Side-chain swaps in a minibinder against a bacterial DUF433 domain-containing protein

The starting design is a 79-residue minibinder that rests mainly on its first and fourth helices against the target, a bacterial DUF433 domain-containing protein. All structures and outcomes described here are computed predictions, and none comes from an experiment.

Target sequence: MKTKKNSSVISVDPEVLGGTPVFRGTRVPVERLFEYLEGSYSLKEFLDDFPSVKKEQAIKALKNAGKLLVA

Starting binder sequence: SLSRKERRKILFRMLMRFIREIMRALSPATIEAEEGNPNPPEEDRRAAAEAAAGQSHMMSRAEVRAGVEVLNDELEEEQ

Structure prediction before any mutation:
Amino acid sequence: MKTKKNSSVISVDPEVLGGTPVFRGTRVPVERLFEYLEGSYSLKEFLDDFPSVKKEQAIKALKNAGKLLVA
Amino acid sequence: SLSRKERRKILFRMLMRFIREIMRALSPATIEAEEGNPNPPEEDRRAAAEAAAGQSHMMSRAEVRAGVEVLNDELEEEQ
């Protein structure tokens, strides 16, 4: 089983938002993506609102969550 | 009775909320893994399993699998 280091798009740092998982290289909580999608905003709308997050990062986070839940 | 399109939307949103609740149940401070063992610590796997079990009232396993199918369909369209 691999840790998240080799393909990590998420970082957890106690000095960034108290250790809240953020997209690597940003201060944008990963949870915010899921909050947007729960609220019926699109991935495009999320990326427009948080331009520091790259589309590939958001897609990878969604793919990883899906794999975790059905593994 | 809801349309197929409406059921897929509901299932997708339920999945998004389910993921958020799991992420909230896993404290970032409890996910620190010590180096020297390639397998994740058993305590972290237990915490993840307990968080998922605590959210089991939100979605059945069948609903989770169906929601992930909807998610994967959406992701293929984005690529």

On binder helix 1, Phe12, Met16, Ile19 and Met23 cover a hydrophobic surface around target Phe34 and Leu37, while binder Arg20 and Arg24 pair with neighbouring target glutamates. Helix 4 lays Val68, Leu71 and Leu75 along the target from Ile59 to Val70. Each mutant is made from, and compared with, the best design so far, called the parent.

P28L replaces a helix 2 proline that rests against target Pro21. Computed binding goes up, and this mutant becomes the parent. Leu28 meets target Val12 and the binder shifts, bringing its Leu26 to target Leu68 and its Ser27 to target Ile10. The gain may owe as much to this new seating as to the leucine itself.

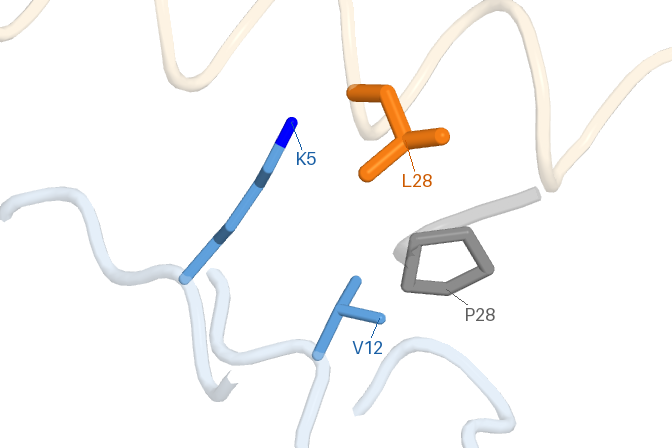
P28L near target Lys5 and Val12, with the old binder laid onto the new pose, the old side chain gray, the new one orange and target residues blue. Here and below, any dashes link polar atoms that lie close in one sampled model; the text counts only contacts that most of the models share.

I19F puts an aromatic ring in helix 1, where isoleucine touches target Phe34 and Leu69. Computed binding goes down, so Ile19 stays. The phenylalanine keeps both partners and adds target Leu62 and Ala65. Contacts alone do not explain the decline, though the ring may fit this space less comfortably.

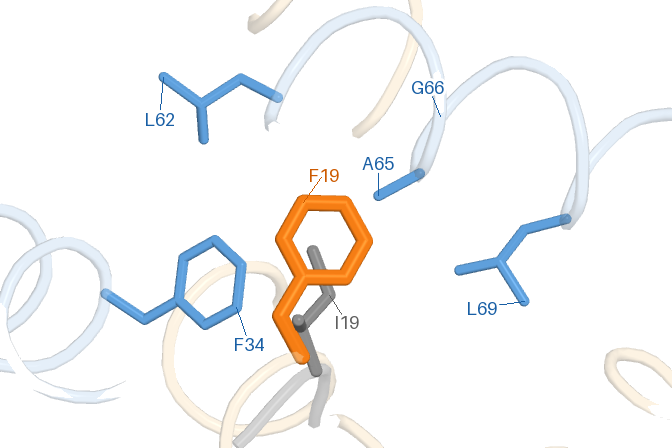
I19F among target Phe34, Leu62, Ala65 and Leu69.

M23L exchanges the helix 1 methionine that lies against target Val30, Glu31 and Phe34. Computed binding is about the same, and the parent is kept. Leucine reaches the same residues, which suggests that another hydrophobic side chain of similar size can do this job.

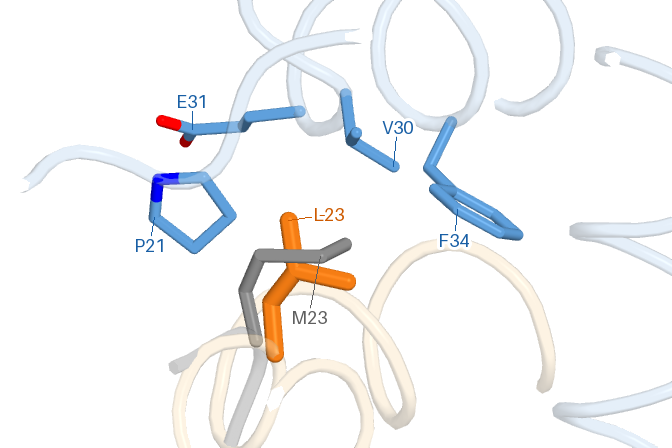
M23L beside target Val30, Glu31 and Phe34.

I19V shortens the binder side chain between target Phe34 and Leu69 by one carbon. Computed binding goes down, and the swap is dropped. Valine holds target Phe34 but touches Ala65 in place of Leu69. With both a larger and a smaller residue faring worse, this site appears to prefer the size and shape of isoleucine.

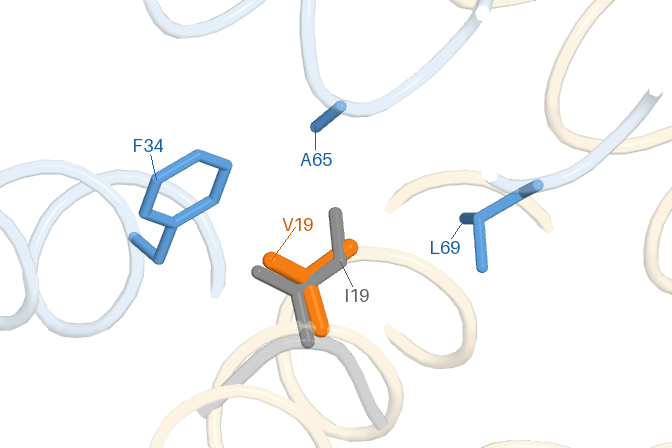
I19V with target Phe34, Ala65 and Leu69.

S27Y enlarges a binder loop serine that sits against target Ile10 and Pro21. There is little change in computed binding, and Ser27 remains. Tyrosine additionally reaches target Val30, Phe34 and Ala61, hydrogen bonding to the Ala61 backbone. Why this broader contact brings no benefit is unclear.

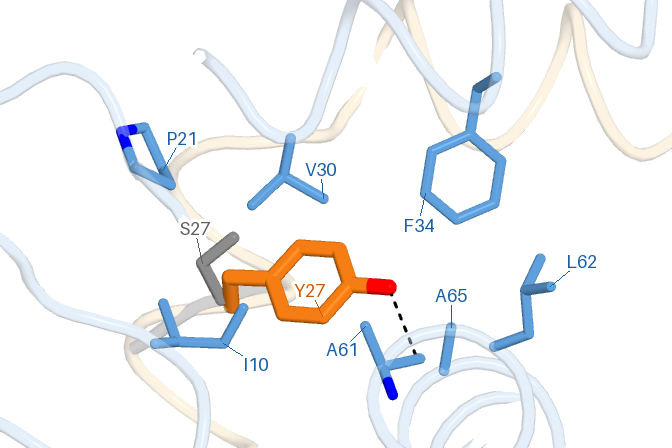
S27Y among target Ile10, Pro21, Val30, Phe34 and Ala61.

R20I replaces the helix 1 arginine that lies along target Glu31, Phe34 and Glu35 and forms salt bridges with Glu31 and Glu38. Computed binding holds roughly level, leaving the parent in place. Isoleucine preserves the packing, and in a shifted pose binder Arg17 pairs with target Glu38 and binder Arg24 with target Glu31 and Glu35. These neighbours probably compensate for the missing charge.

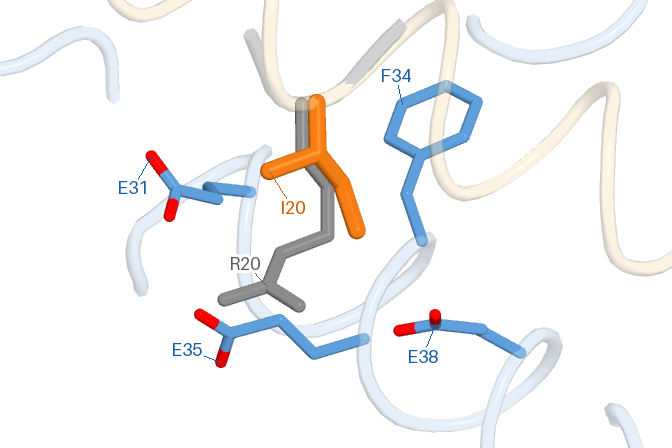
R20I facing target Glu31, Phe34, Glu35 and Glu38.

M23K introduces a positive charge where the binder's methionine meets target Val30, Glu31 and Phe34. Computed binding goes down sharply, and Met23 is retained. The mutant cannot be placed reliably on the target. Since leucine is tolerated here, the likely cost is burying a charge against hydrophobic residues, even with a glutamate nearby.

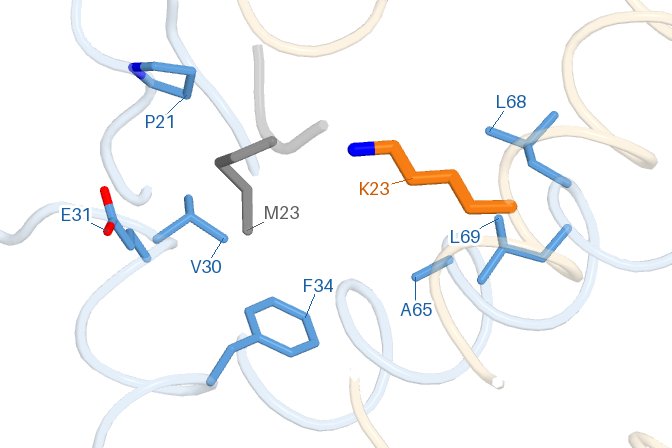
M23K laid onto the parent's pose, near target Val30, Glu31 and Phe34.

L75W swaps the helix 4 leucine that contacts target Leu62 and Lys63 for tryptophan. Computed binding goes down by a wide margin, so the parent stands. No dependable bound arrangement emerges. The rigid indole may be too large for the space between the two helices.

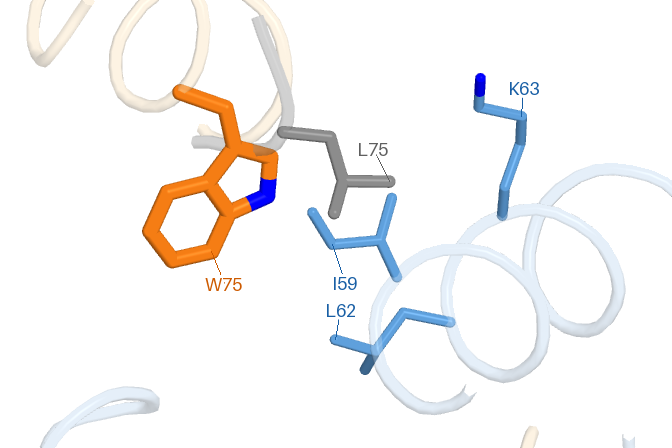
L75W laid onto the parent's pose, beside target Ile59, Leu62 and Lys63.

R20H and L75W together alter the binder arginine paired with target Glu31 and Glu38 and the leucine against target Leu62 and Lys63. Computed binding goes down steeply, and neither swap is kept. The complex is too uncertain to assign contacts. L75W alone is similarly damaging, so this mutant says little about histidine.

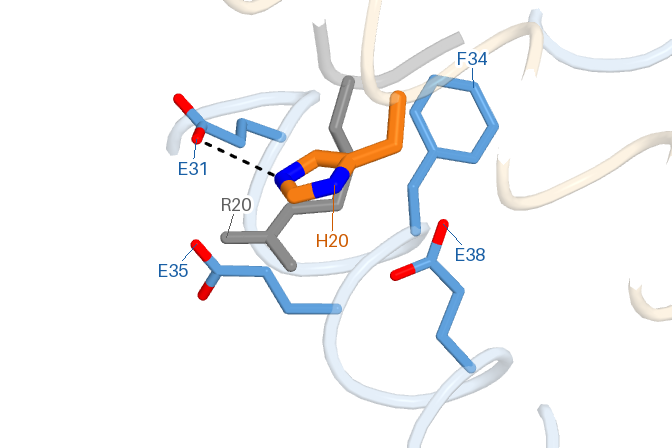
R20H with target Glu31, Phe34, Glu35 and Glu38.

L15E places a carboxylate in helix 1, where leucine only grazes target Leu69. Computed binding goes far down, and Leu15 stays. The prediction settles on no reliable complex. So light a contact hardly accounts for the loss, and the leucine may instead matter for the binder's own hydrophobic packing.

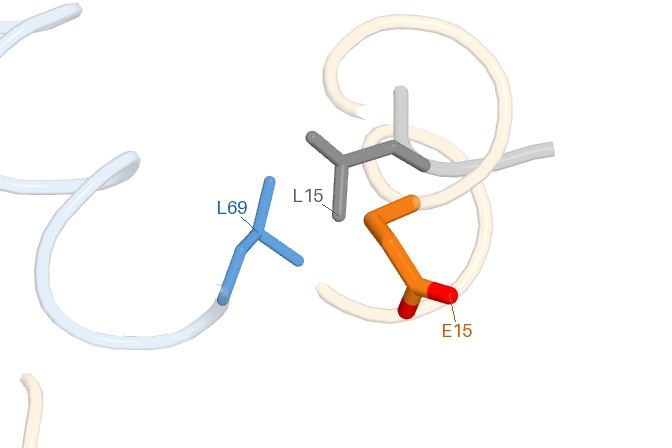
L15E near target Leu69.

E35L makes a helix 2 position hydrophobic, replacing a glutamate that just brushes target Asn6. Computed binding goes up, and the swap joins P28L in the parent. The pose shifts, with Leu35 settling against target Ile10, Phe34 and Ala65 and its backbone hydrogen bonding to target Asn64. Binder Leu15 also closes on target Leu69. Leucine probably lets helix 2 cover a nonpolar patch where glutamate would be costly to bury.

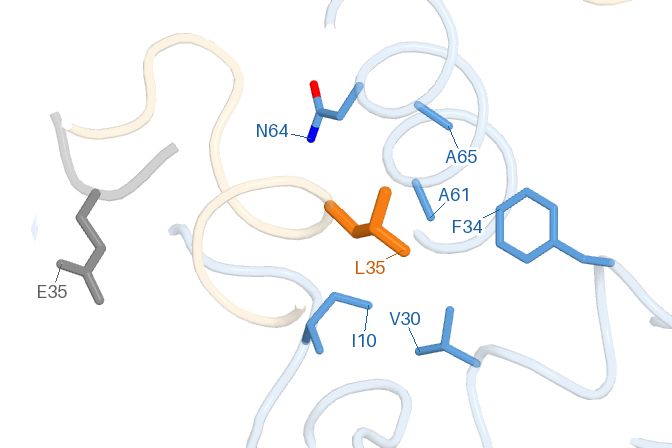
E35L among target Ile10, Phe34, Asn64 and Ala65, with the old binder laid onto the new pose.

G36H and P38T change a helix 2 glycine that skims target residues Ser7 to Ile10 and Asn64, and a loop proline lightly touching target Asn64 and Lys67. Computed binding goes down heavily, and both are discarded. Neither new residue keeps a stable contact, and binder Leu28 and Glu32 lose packing on the target's loops. Crowding at the glycine site or an altered turn could be responsible, but the two swaps cannot be separated.

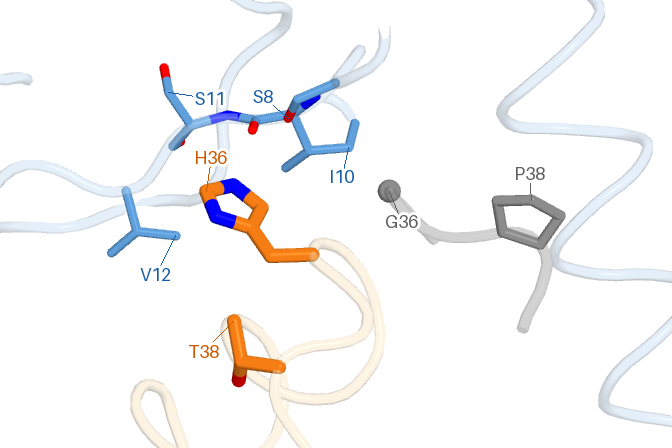
G36H and P38T with target Ser8, Ile10, Ser11 and Val12, with the old binder laid onto the new pose.

L15P puts proline in place of the binder leucine that now rests on target Leu69. Computed binding goes down greatly, and the parent is unchanged. No trustworthy placement is found. Proline lacks the backbone amide hydrogen that a helix uses, so it may distort helix 1 as well as removing the leucine's packing.

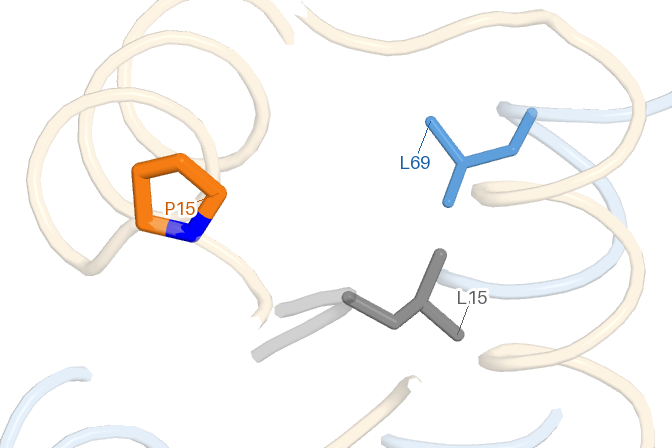
L15P laid onto the parent's pose, next to target Leu69.

E78F replaces the helix 4 glutamate that touches target Leu43 and holds target Lys55 through a salt bridge and a backbone hydrogen bond. Computed binding scarcely moves, and Glu78 is kept. Phenylalanine retains both partners and the hydrogen bond, and adds target Lys44, Leu47 and Ile59. The extra packing plausibly offsets the lost charge pair.

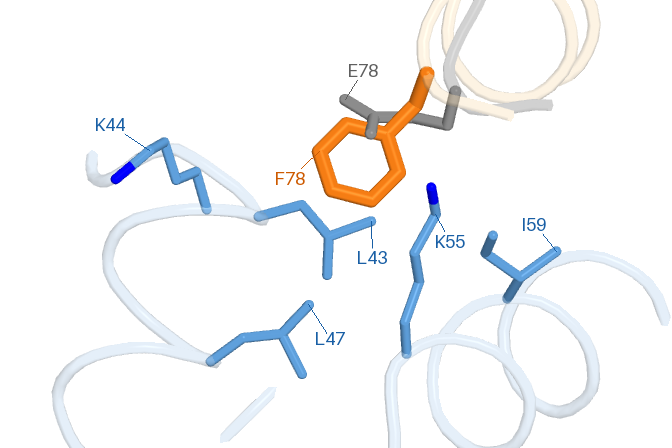
E78F among target Leu43, Lys44, Leu47, Lys55 and Ile59.

I31Y and E78K enlarge the helix 2 residue on target Pro21 and reverse the charge facing target Lys55. Computed binding goes down sharply, so neither is carried forward. Tyr31 still meets target Pro21, and Lys78 keeps target Leu43 and the backbone hydrogen bond but loses the salt bridge. E78F gives up that bridge without harm, so repulsion from target Lys55, the tyrosine's bulk, or both are likelier causes.

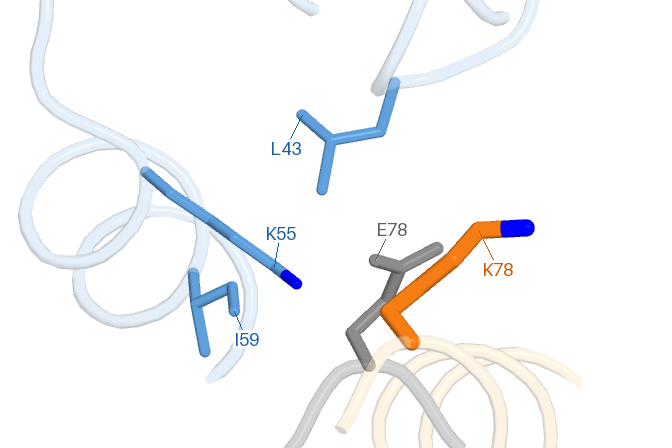
E78K beside target Leu43, Lys55 and Ile59.

V68G removes the helix 4 side chain that sits over target Gly66, Leu69 and Val70. Computed binding goes down a long way, and Val68 remains. The binder's position becomes uncertain. Valine probably fills the hollow left by the target's glycine, and a glycine on the binder would both empty it and loosen the helix.

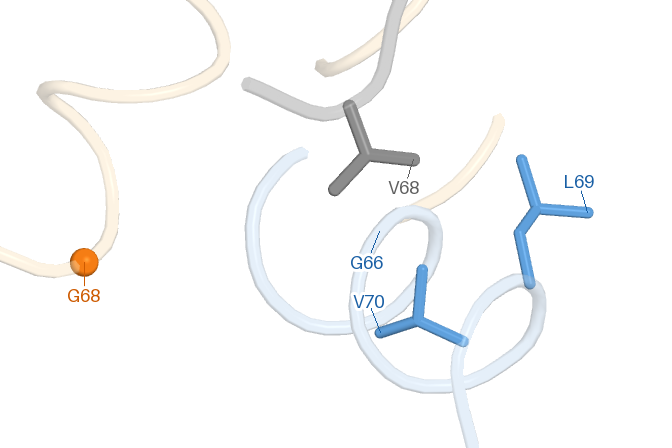
V68G laid onto the parent's pose, opposite target Gly66, Leu69 and Val70.

R20L substitutes leucine for the binder arginine that bridges to target Glu31 and Glu38 and leans on Phe34 and Glu35. Computed binding is essentially unchanged, and the parent keeps arginine. Leucine lies against target Glu31, Phe34 and Glu35, while binder Arg17 takes up the bridge to target Glu38. As with isoleucine, nonpolar packing and a nearby arginine seem sufficient.

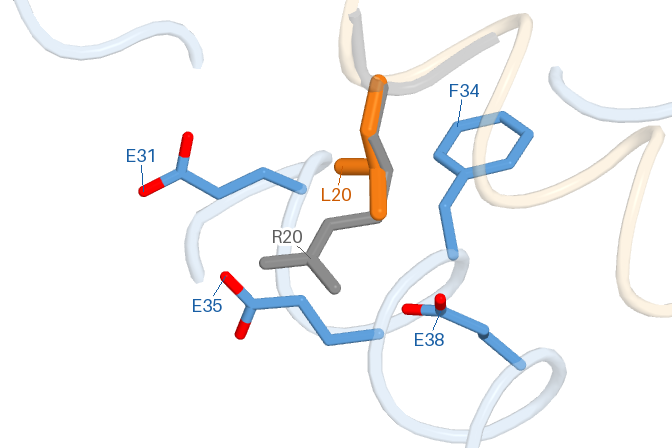
R20L facing target Glu31, Phe34, Glu35 and Glu38.

L28P and E34V, both in helix 2, restore proline where leucine touches target Val12, Gly19 and Pro21, and replace a glutamate lying against target Leu68. Computed binding goes up, and both swaps are kept. Pro28 now contacts target Val12 as well as Pro21, and Val34 stays on target Leu68. New hydrogen bonds join the backbone of binder Gly36 to target Ser8, and binder Asn39 to target Lys67. Valine may suit its leucine partner better, and the reseated helix may no longer need Leu28 to reach target Val12, but neither swap is tested alone in this parent.

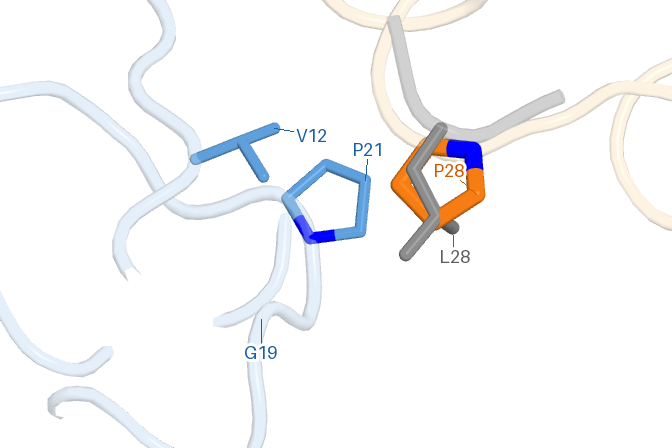
L28P with target Val12, Gly19 and Pro21.

This mutant is the best design overall, with computed binding far above that of the start and a confidently predicted interface. Because binder position 28 has returned to proline, it differs from the start only by E34V and E35L.

Final binder sequence: SLSRKERRKILFRMLMRFIREIMRALSPATIEAVLGNPNPPEEDRRAAAEAAAGQSHMMSRAEVRAGVEVLNDELEEEQ

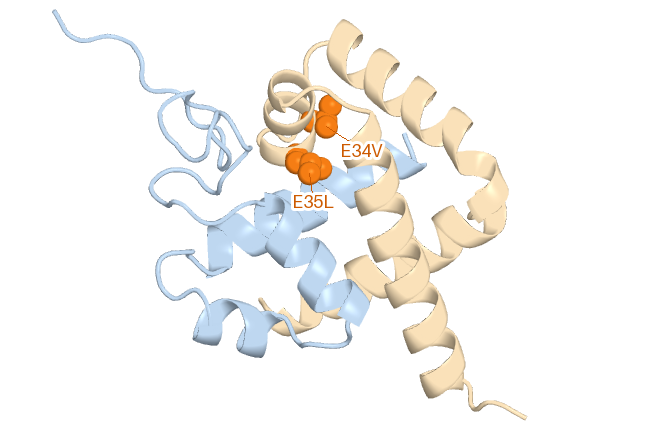
The whole final complex, with the target pale blue, the binder pale orange and the side chains changed by E34V and E35L as orange spheres.

The predictions favor a binder that covers the target's hydrophobic face, around Phe34, Leu62, Ala65, Leu68 and Leu69, with nonpolar side chains of moderate size. On the binder this means isoleucine at 19, methionine or leucine at 23, valine at 68 and leucine at 15 and 75. Helix 2 extends the coverage with leucine at 35 and, in combination with Pro28, valine at 34. The charged margins are more permissive: binder position 20 accepts arginine, isoleucine or leucine with other arginines nearby, and 78 accepts glutamate or phenylalanine.

The predictions disfavor charge at binder positions 15 and 23, proline at 15, glycine at 68, tryptophan at 75 and a larger or smaller residue at 19. They also count against the pairs G36H with P38T and I31Y with E78K. Aromatic swaps bring no predicted gain even where they touch more of the target, so a close aliphatic fit appears to matter more here than added bulk.